# Editing a nanobody against ribosomal protein eL30

The target, archaeal large ribosomal subunit protein eL30: MDIDRGIRVAVDTGNVILGSKRTIQSLKLGKGKLVVMASNIPEDLKEDIEYYAKLSEIPVYTHEGTSVELGSVCGKPFTVGALLIQDPGDSTILEMVG

The starting nanobody, numbered sequentially rather than by an antibody scheme: QVQLQESGGGLVQPGGSLRLSCAASGFTFSWYVMNWVRQAPGEGREWVSSISWSGDITYYADSVKGRFTIARDNVKNTLYLLMDSLKSDDTAVYYCARANVKFGNLRGRGASWGQGTQVTVSS

Folding the sequences together gives this model.
């Protein structure tokens, strides 16, 4: 039921790309099931993500937390401005959003 | 900020018809899946219908399939629910709701709600 838990399970058990630039590169190839963006993502990166996600009809969820908080949700010691779930693994995140 | 304003509700006899409208502002309407949700007195909210952000794909609860039609006008930023063959069980406050994701065709529970419009079906 908790979106943060859903993200963490996807990171731990699935296939998740972490980082805004890596997310954009994969979206350009039409890959992915769900984008999660931090609330403070720089506008130029946000615009690129939205552009390519729209083209491939990949849903985009804006997390309430900053990139520091999203990094912590992922269990990482670094900031995460955006992430791309390619395979949710054991996570129900795709049912929780949308 | 997100604003959703429903209208078109009223009192109607069984078998009658109504057209609900929802005017949207404060966000890019054409990027979101939109929903109609209803709430009868003393009950929880019940999902009624969804429409994809382009309008190409529609979904309906079994209780309304064949009687209700969801539509959208992405130029006028307006969502519609055409209700035919109304029954007393359709009596409820009807809410327009916006999905919590952009793009994609995931059916959402709605993250933003309007004030609702009352539909009453009685003889």
């Amino acid at each position: 039921m908790d979106i943060d838990r859903g993200i963490r399970v996807a990171v731990d058990t699935g296939n998740v790309i972490l980082g805004s630039k890596r997310t954009i590169q994969s979206l350009k190839l039409g890959k992915g099931k769900l984008v999660v963006m931090a609330s403070n993502i720089p506008e130029d990166l946000k615009e690129d993500i939205e552009y390519y996600a729209k083209l491939s009809e990949i849903p985009v969820y804006t997390h309430e937390g900053t990139s520091v908080e999203l990094g912590s949700v992922c269990g990482k010691p670094f900031t995460v401005g955006a992430l791309l779930i390619q395979d949710p693994g054991d996570s129900t995140i795709l049912e929780m959003v949308g | 900020q997100v604003q959703l304003q429903e209208s078109g509700g009223g009192l109607v006899q069984p078998g009658g018809s109504l057209r609900l409208s929802c005017a949207a502002s404060g966000f890019t309407f054409s990027w979101y899946v939109m929903n109609w949700v209803r709430q009868a007195p003393g009950e929880g909210r019940e999902w009624v219908s969804s429409i994809s952000w382009s309008g190409d794909i529609t979904y309906y609860a079994d209780s309304v399939k064949g009687r209700f039609t969801i539509a959208r006008d992405n130029v006028k930023n307006t969502l519609y629910l055409l209700m035919d063959s109304l029954k007393s069980d359709d009596t409820a406050v009807y809410y327009c709701a916006r999905a919590n994701v952009k793009f994609g065709n995931l059916r959402g529970r709605g993250a933003s709600w309007g004030q609702g419009t009352q539909v009453t079906v009685s003889s």

All structures and binding changes described here are computed predictions, not experimental observations.

## The aromatic contacts

Does p.Ala99Pro + p.Phe103Gly gain or lose affinity relative to the starting design, our first reference? In the binder's CDR3 loop, Ala99 makes no steady contact, while Phe103 rests against target Glu50, Ala53, Lys54 and Val60.

Prediction: It loses a great deal, and no reliable binding pose emerges. Glycine removes a well-packed ring and proline restricts the backbone, so either could be responsible.

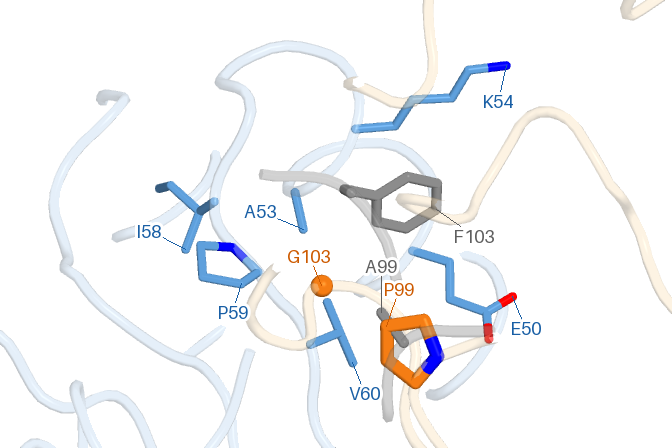
p.Phe103Gly + p.Ala99Pro overlaid on the reference pose near target Glu50, Ala53 and Lys54, with old side chains gray, new ones orange and target residues blue. The close-ups each come from a single predicted structure, whose polar contacts are dashed; the text counts only contacts that most of the models share.

Is p.Trp53Lys + p.Leu106Thr + p.Arg109Ser likely to reinforce the interaction? CDR2's Trp53 lies against target Lys54 and Glu57. In CDR3, Leu106 touches target Pro59, and Arg109 shares a backbone hydrogen bond with target Gly98.

Prediction: No, it is severely undermined, with no dependable pose. One possible cost is trading a broad ring for a positive charge beside target Lys54.

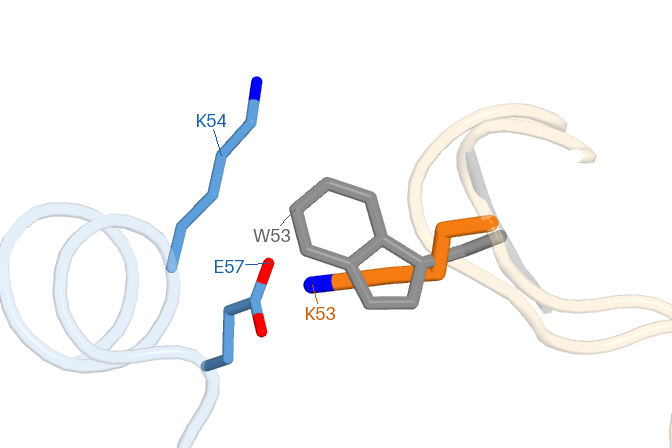
p.Trp53Lys overlaid on the reference pose beside target Lys54 and Glu57.

## CDR3 and its surroundings

Does p.Asn100Val + p.Lys102Asn + p.Leu106Asn impair binding? Binder Asn100 touches target Tyr61, and Leu106 target Pro59. Lys102 forms a salt bridge with target Glu50 and a backbone hydrogen bond with target Val60.

Prediction: Yes, badly, leaving the pose uncertain. Short, neutral asparagine cannot keep the salt bridge, which may contribute.

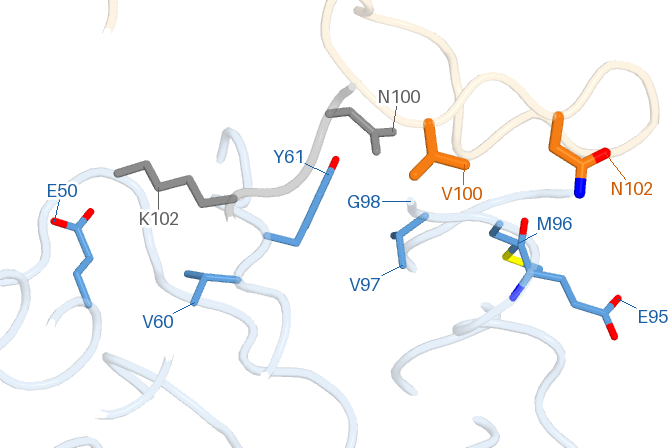
p.Lys102Asn + p.Asn100Val overlaid on the reference pose near target Glu50, Val60 and Tyr61.

Does affinity rise or fall with p.Asn100Ile + p.Arg107Asn? Binder Asn100 meets target Tyr61, while Arg107 only grazes target Gly98.

Prediction: It falls sharply, and no convincing complex forms. These modest contacts do not explain so large a loss.

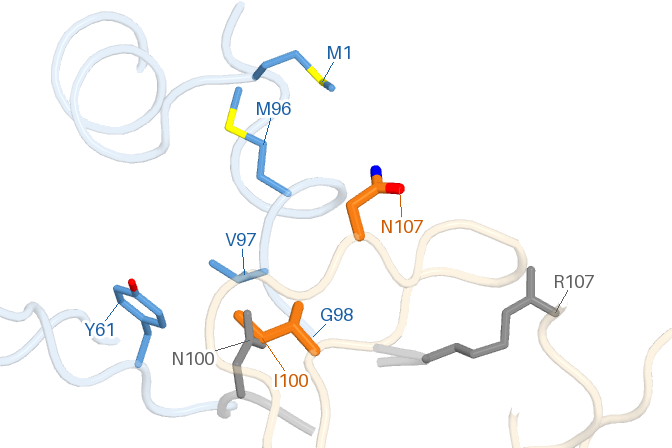
p.Asn100Ile + p.Arg107Asn overlaid on the reference pose near target Tyr61 and Gly98.

Would p.Trp31Glu + p.Asn105Lys + p.Gly108Gln strengthen the interaction? CDR1's Trp31 brushes target Glu50 and Lys54. In CDR3, Asn105 has no steady partner and Gly108 skims target Gly98.

Prediction: No, it is much weaker, with the pose unresolved. A new negative charge near target Glu50 could be repelled.

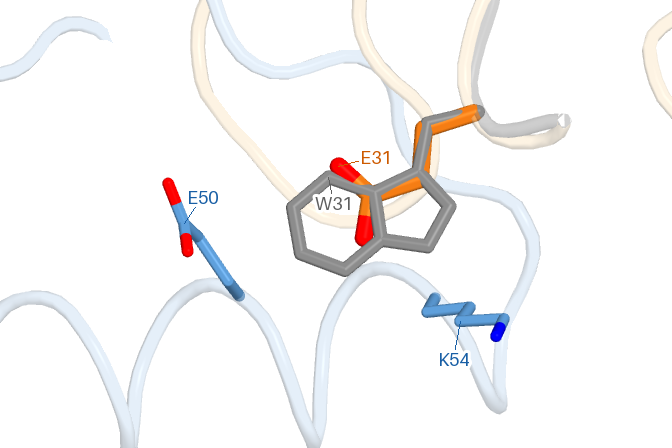
p.Trp31Glu overlaid on the reference pose beside target Glu50 and Lys54.

Does p.Asn100Ile + p.Phe103His + p.Leu106Asp harm binding? Binder Asn100 and Leu106 touch target Tyr61 and Pro59 respectively, while Phe103 spans the target's Glu50 helix and Val60.

Prediction: Yes, greatly, and the binder cannot be placed reliably. Two hydrophobic contact residues become polar or charged, probably making them costlier to bury.

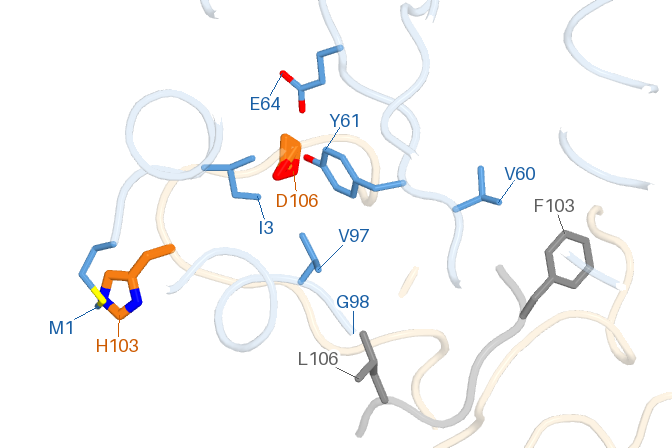
p.Phe103His + p.Leu106Asp overlaid on the reference pose, with target Val60, Tyr61 and Val97.

Does p.Lys102Met + p.Asn105Thr gain or lose affinity? Binder Lys102 pairs with target Glu50 but also sits near the like charge of target Lys46. Asn105 has no lasting contact.

Prediction: It loses heavily, with no trustworthy pose. Methionine offers length without a polar tip, suggesting that engaging Glu50 matters more than relieving the repulsion.

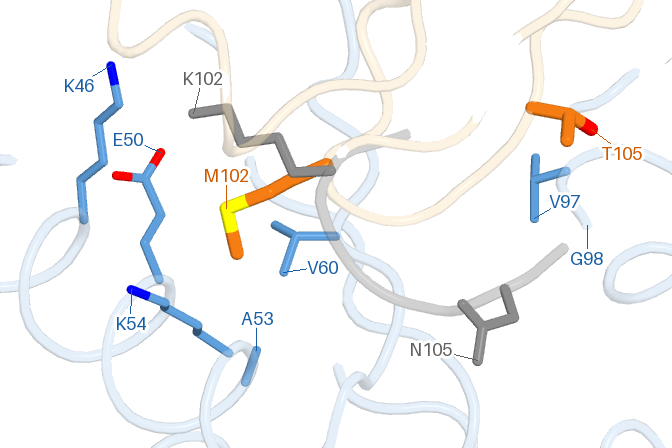
p.Lys102Met + p.Asn105Thr with target Lys46, Glu50 and Val60.

Is p.Val101Leu + p.Lys102Asn likely to reinforce binding? Binder Val101 nestles among target Pro59, Val60, Tyr61 and Val97, next to Lys102's bridge to target Glu50.

Prediction: No, this candidate is far weaker and lacks a clear pose. Leucine may crowd the site while asparagine gives up the charge pair.

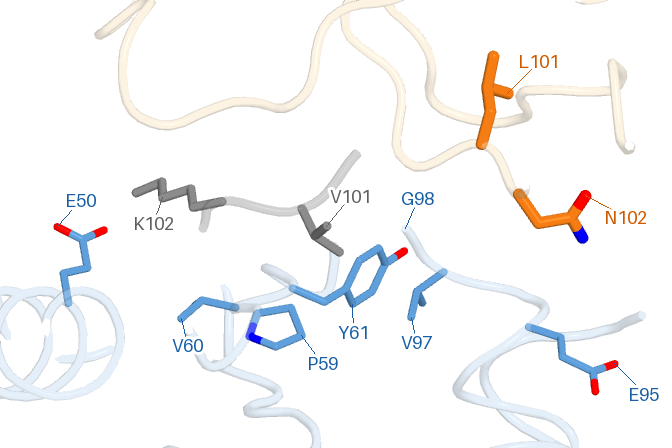
p.Val101Leu + p.Lys102Asn overlaid on the reference pose near target Glu50, Pro59 and Tyr61.

Does p.Asn100Asp + p.Phe103Tyr + p.Leu106Ile impair binding? The original residues touch, respectively, the target's Tyr61, its patch around Ala53, and its Pro59.

Prediction: Yes, severely, and no pose is secure. Even conservative edits add a charge, add a hydroxyl or move a branch, any of which might spoil a close fit.

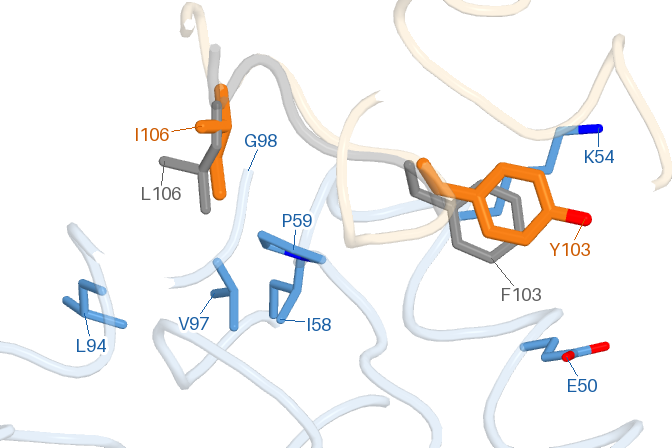
p.Phe103Tyr + p.Leu106Ile with target Glu50, Lys54 and Pro59.

Does affinity rise or fall with p.Val101Ala + p.Leu106Ala + p.Gly110Tyr? Binder Val101 contacts target Pro59 through Tyr61 and Val97, Leu106 shares Pro59, and Gly110 has no steady partner.

Prediction: It rises, and this candidate becomes the reference. Ala101 touches target Tyr61 and Gly98, Ala106 forms a backbone hydrogen bond with that glycine, and Tyr110 finds no steady contact. Elsewhere, binder Trp31 settles against target Glu50, Asn100 bonds to the backbone of target Met96, and Arg109 leans on the same methionine. Smaller side chains may let CDR3 sit closer to the target's C-terminus, though no edit is isolated.

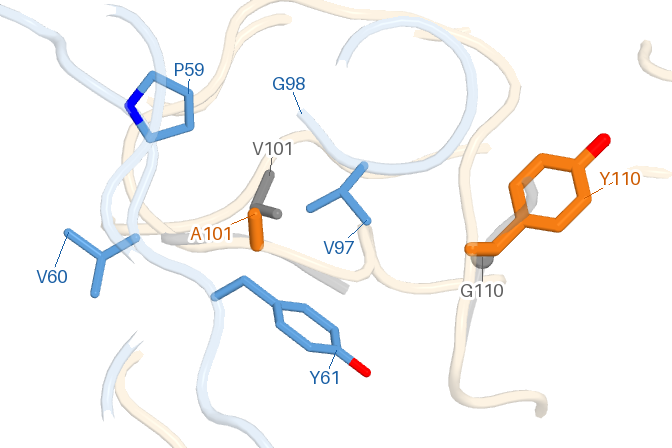
p.Val101Ala + p.Gly110Tyr with target Pro59, Tyr61 and Gly98.

## Around the target's Glu50 and Glu57

Would p.Asp56Arg + p.Asn100His + p.Lys102Tyr strengthen the interaction? CDR2's Asp56 has no steady contact. Binder Asn100 now touches target Val97 and bonds to the backbones of target Met96 and Gly98, while Lys102 pairs with target Glu50.

Prediction: Yes, it is likely reinforced, and all three edits join the reference. Arg56 forms a salt bridge with target Glu57, which also gains a hydrogen bond from binder Asn105. His100 touches target Val97. Tyr102 hydrogen-bonds to target Glu50 and keeps the backbone bond to target Val60. The new polar links plausibly outweigh some lost packing, including Phe103's against Val60.

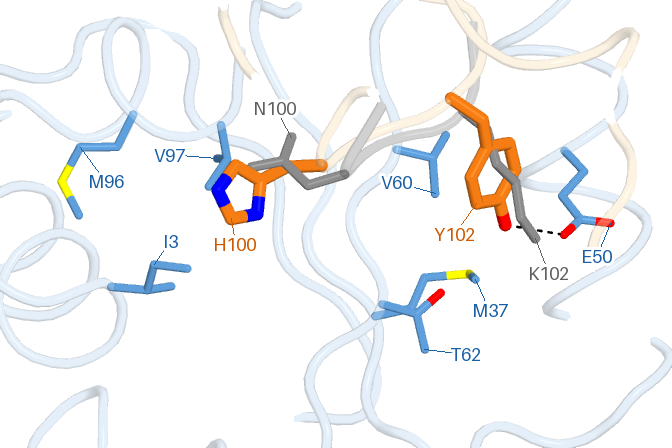
p.Lys102Tyr + p.Asn100His with target Glu50, Val60 and Val97.

Does p.Phe103Leu + p.Arg109Glu harm binding? Binder Phe103 covers target Glu50, Ala53 and Lys54. Arg109 bonds to the backbone of target Leu94 and touches target Glu95 and Gly98.

Prediction: Yes, greatly, leaving no credible pose. Leucine lacks the ring's flat face, and glutamate may be repelled by target Glu95.

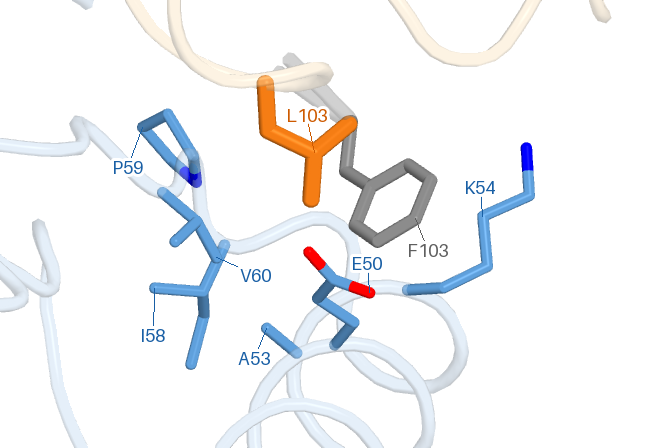
p.Phe103Leu with target Glu50, Ala53 and Lys54.

Does p.Val33Thr + p.Tyr102Lys gain or lose affinity? CDR1's Val33 makes no steady contact, while binder Tyr102 both touches and hydrogen-bonds to target Glu50 and Val60.

Prediction: It gains, and becomes the reference. Lys102 restores the salt bridge to target Glu50 and keeps the backbone bond, while Phe103 regains target Val60. A charge pair may suit this spot better than a neutral hydrogen bond, although Thr33, still without a partner, could help indirectly.

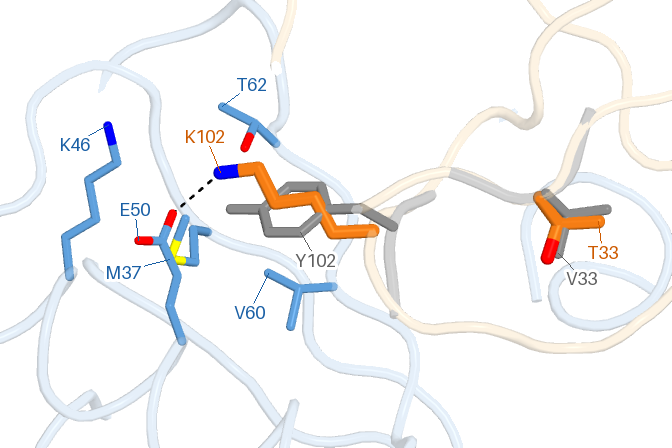
p.Tyr102Lys + p.Val33Thr with target Lys46, Glu50 and Val60.

## Between the target's strand and C-terminus

Is p.His100Tyr + p.Ala101Ile + p.Arg109Glu likely to reinforce binding? Binder His100 touches target Val97, and Ala101 lies along target Pro59 through Tyr61. Arg109 engages target Leu94, Glu95, Val97 and Gly98.

Prediction: No, binding is strongly undermined. Tyr100 shifts to target Tyr61, Ile101 trades target Val60 for Val97 and Gly98, and Glu109 merely brushes target Met96. Asn105 also loses its bond to target Glu57. Added bulk and a reversed charge may displace the loop.

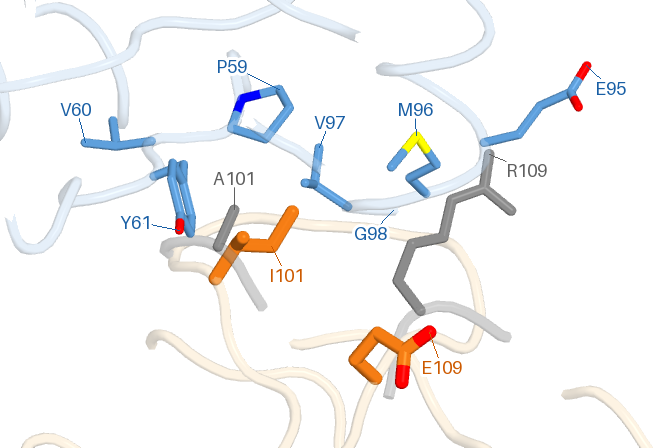
p.Ala101Ile + p.Arg109Glu with target Pro59, Tyr61, Glu95 and Met96.

Does p.His100Val + p.Lys102Phe + p.Gly104Pro impair binding? Binder His100 meets target Val97, Lys102 holds target Glu50 and Val60, and Gly104 grazes target Pro59 and Gly98.

Prediction: Yes, severely, with no reliable pose. Unlike lysine or tyrosine, phenylalanine offers Glu50 no polar partner, and proline may distort the loop.

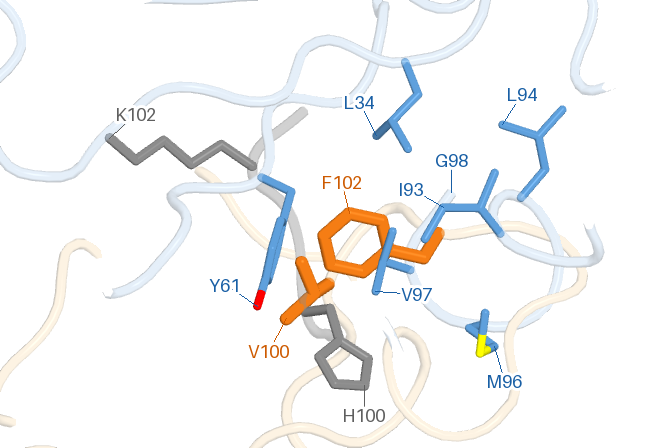
p.Lys102Phe + p.His100Val overlaid on the reference pose, with target Tyr61, Met96 and Val97.

Does affinity rise or fall with p.Thr33Ala + p.Ala101Val? Binder Thr33 has no steady partner, and Ala101 sits against target Pro59, Val60 and Tyr61.

Prediction: It falls steeply. Ala33 makes no steady contact either. Val101 adds a contact with target Val97, but His100 loses its own, and the hydrogen bonds from Asn105 to target Glu57 and Arg109 to target Leu94 disappear. Valine may push its neighbors out of place, though position 33 could also matter.

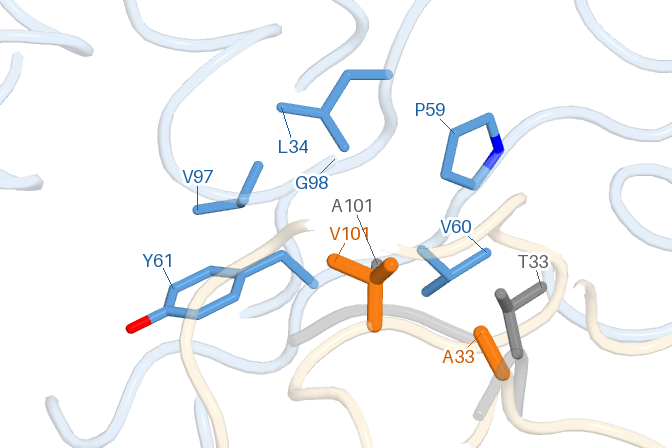
p.Ala101Val + p.Thr33Ala with target Pro59, Tyr61 and Val97.

Would p.Asn105Arg + p.Ala106Gly + p.Arg109Glu strengthen the interaction? Binder Asn105 bonds to target Glu57, Ala106 now only skims target Gly98, and Arg109 holds target Leu94's backbone and nearby residues.

Prediction: No, it is far weaker. Arg105 gains a salt bridge with target Glu57, Gly106 still skims target Gly98, and Glu109 makes a backbone bond with target Met96. Binder His100 and Ala101 form backbone bonds with target Val97, but Ala101 leaves target Pro59 and Val60. The loop seems to slide toward the C-terminus, at a cost the new bonds do not repay.

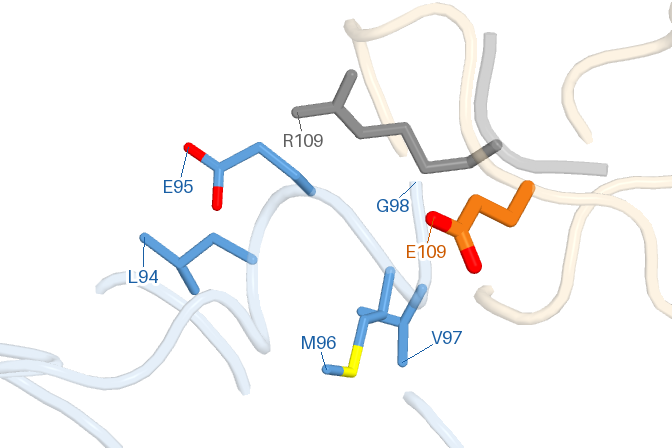
p.Arg109Glu with target Leu94, Glu95 and Met96.

## What eL30 wants from a binder

The best design is the candidate made by p.Val33Thr + p.Tyr102Lys, predicted to bind far better than the start and with a confidently modelled interface. Altogether it carries p.Val33Thr + p.Asp56Arg + p.Asn100His + p.Val101Ala + p.Leu106Ala + p.Gly110Tyr.

Its sequence: QVQLQESGGGLVQPGGSLRLSCAASGFTFSWYTMNWVRQAPGEGREWVSSISWSGRITYYADSVKGRFTIARDNVKNTLYLLMDSLKSDDTAVYYCARAHAKFGNARGRYASWGQGTQVTVSS

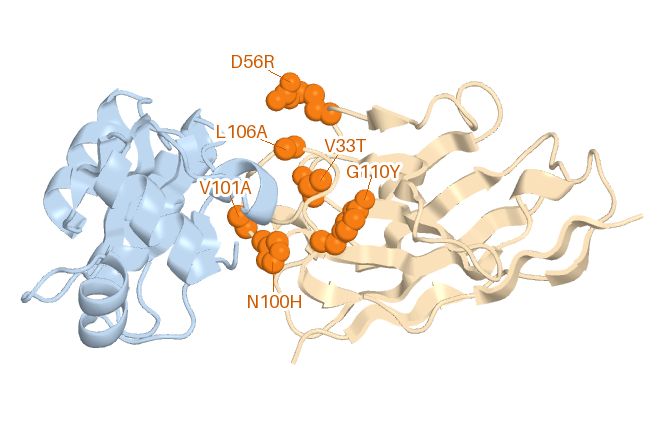
The final complex, with the target pale blue, the binder pale orange and side chains that differ from the start as orange spheres.

The predictions favor an interface built around CDR3. Small Ala101 fits against target Pro59 through Tyr61. Lys102 pairs with target Glu50 while its backbone bonds to target Val60, and tyrosine is a workable alternative. Phe103 covers the target helix around Ala53, while His100 and Arg109 hold the target's C-terminal end, with compact Ala106 nearby. Binder Trp53, Arg56 and Asn105 surround target Glu57 with a ring, a positive charge and a hydrogen bond.

The predictions disfavor candidates that enlarge Ala101, remove the long, polar-tipped side chain at 102, replace Phe103 or put glutamate at 109. Because every candidate combines edits, these preferences remain inferences about each position.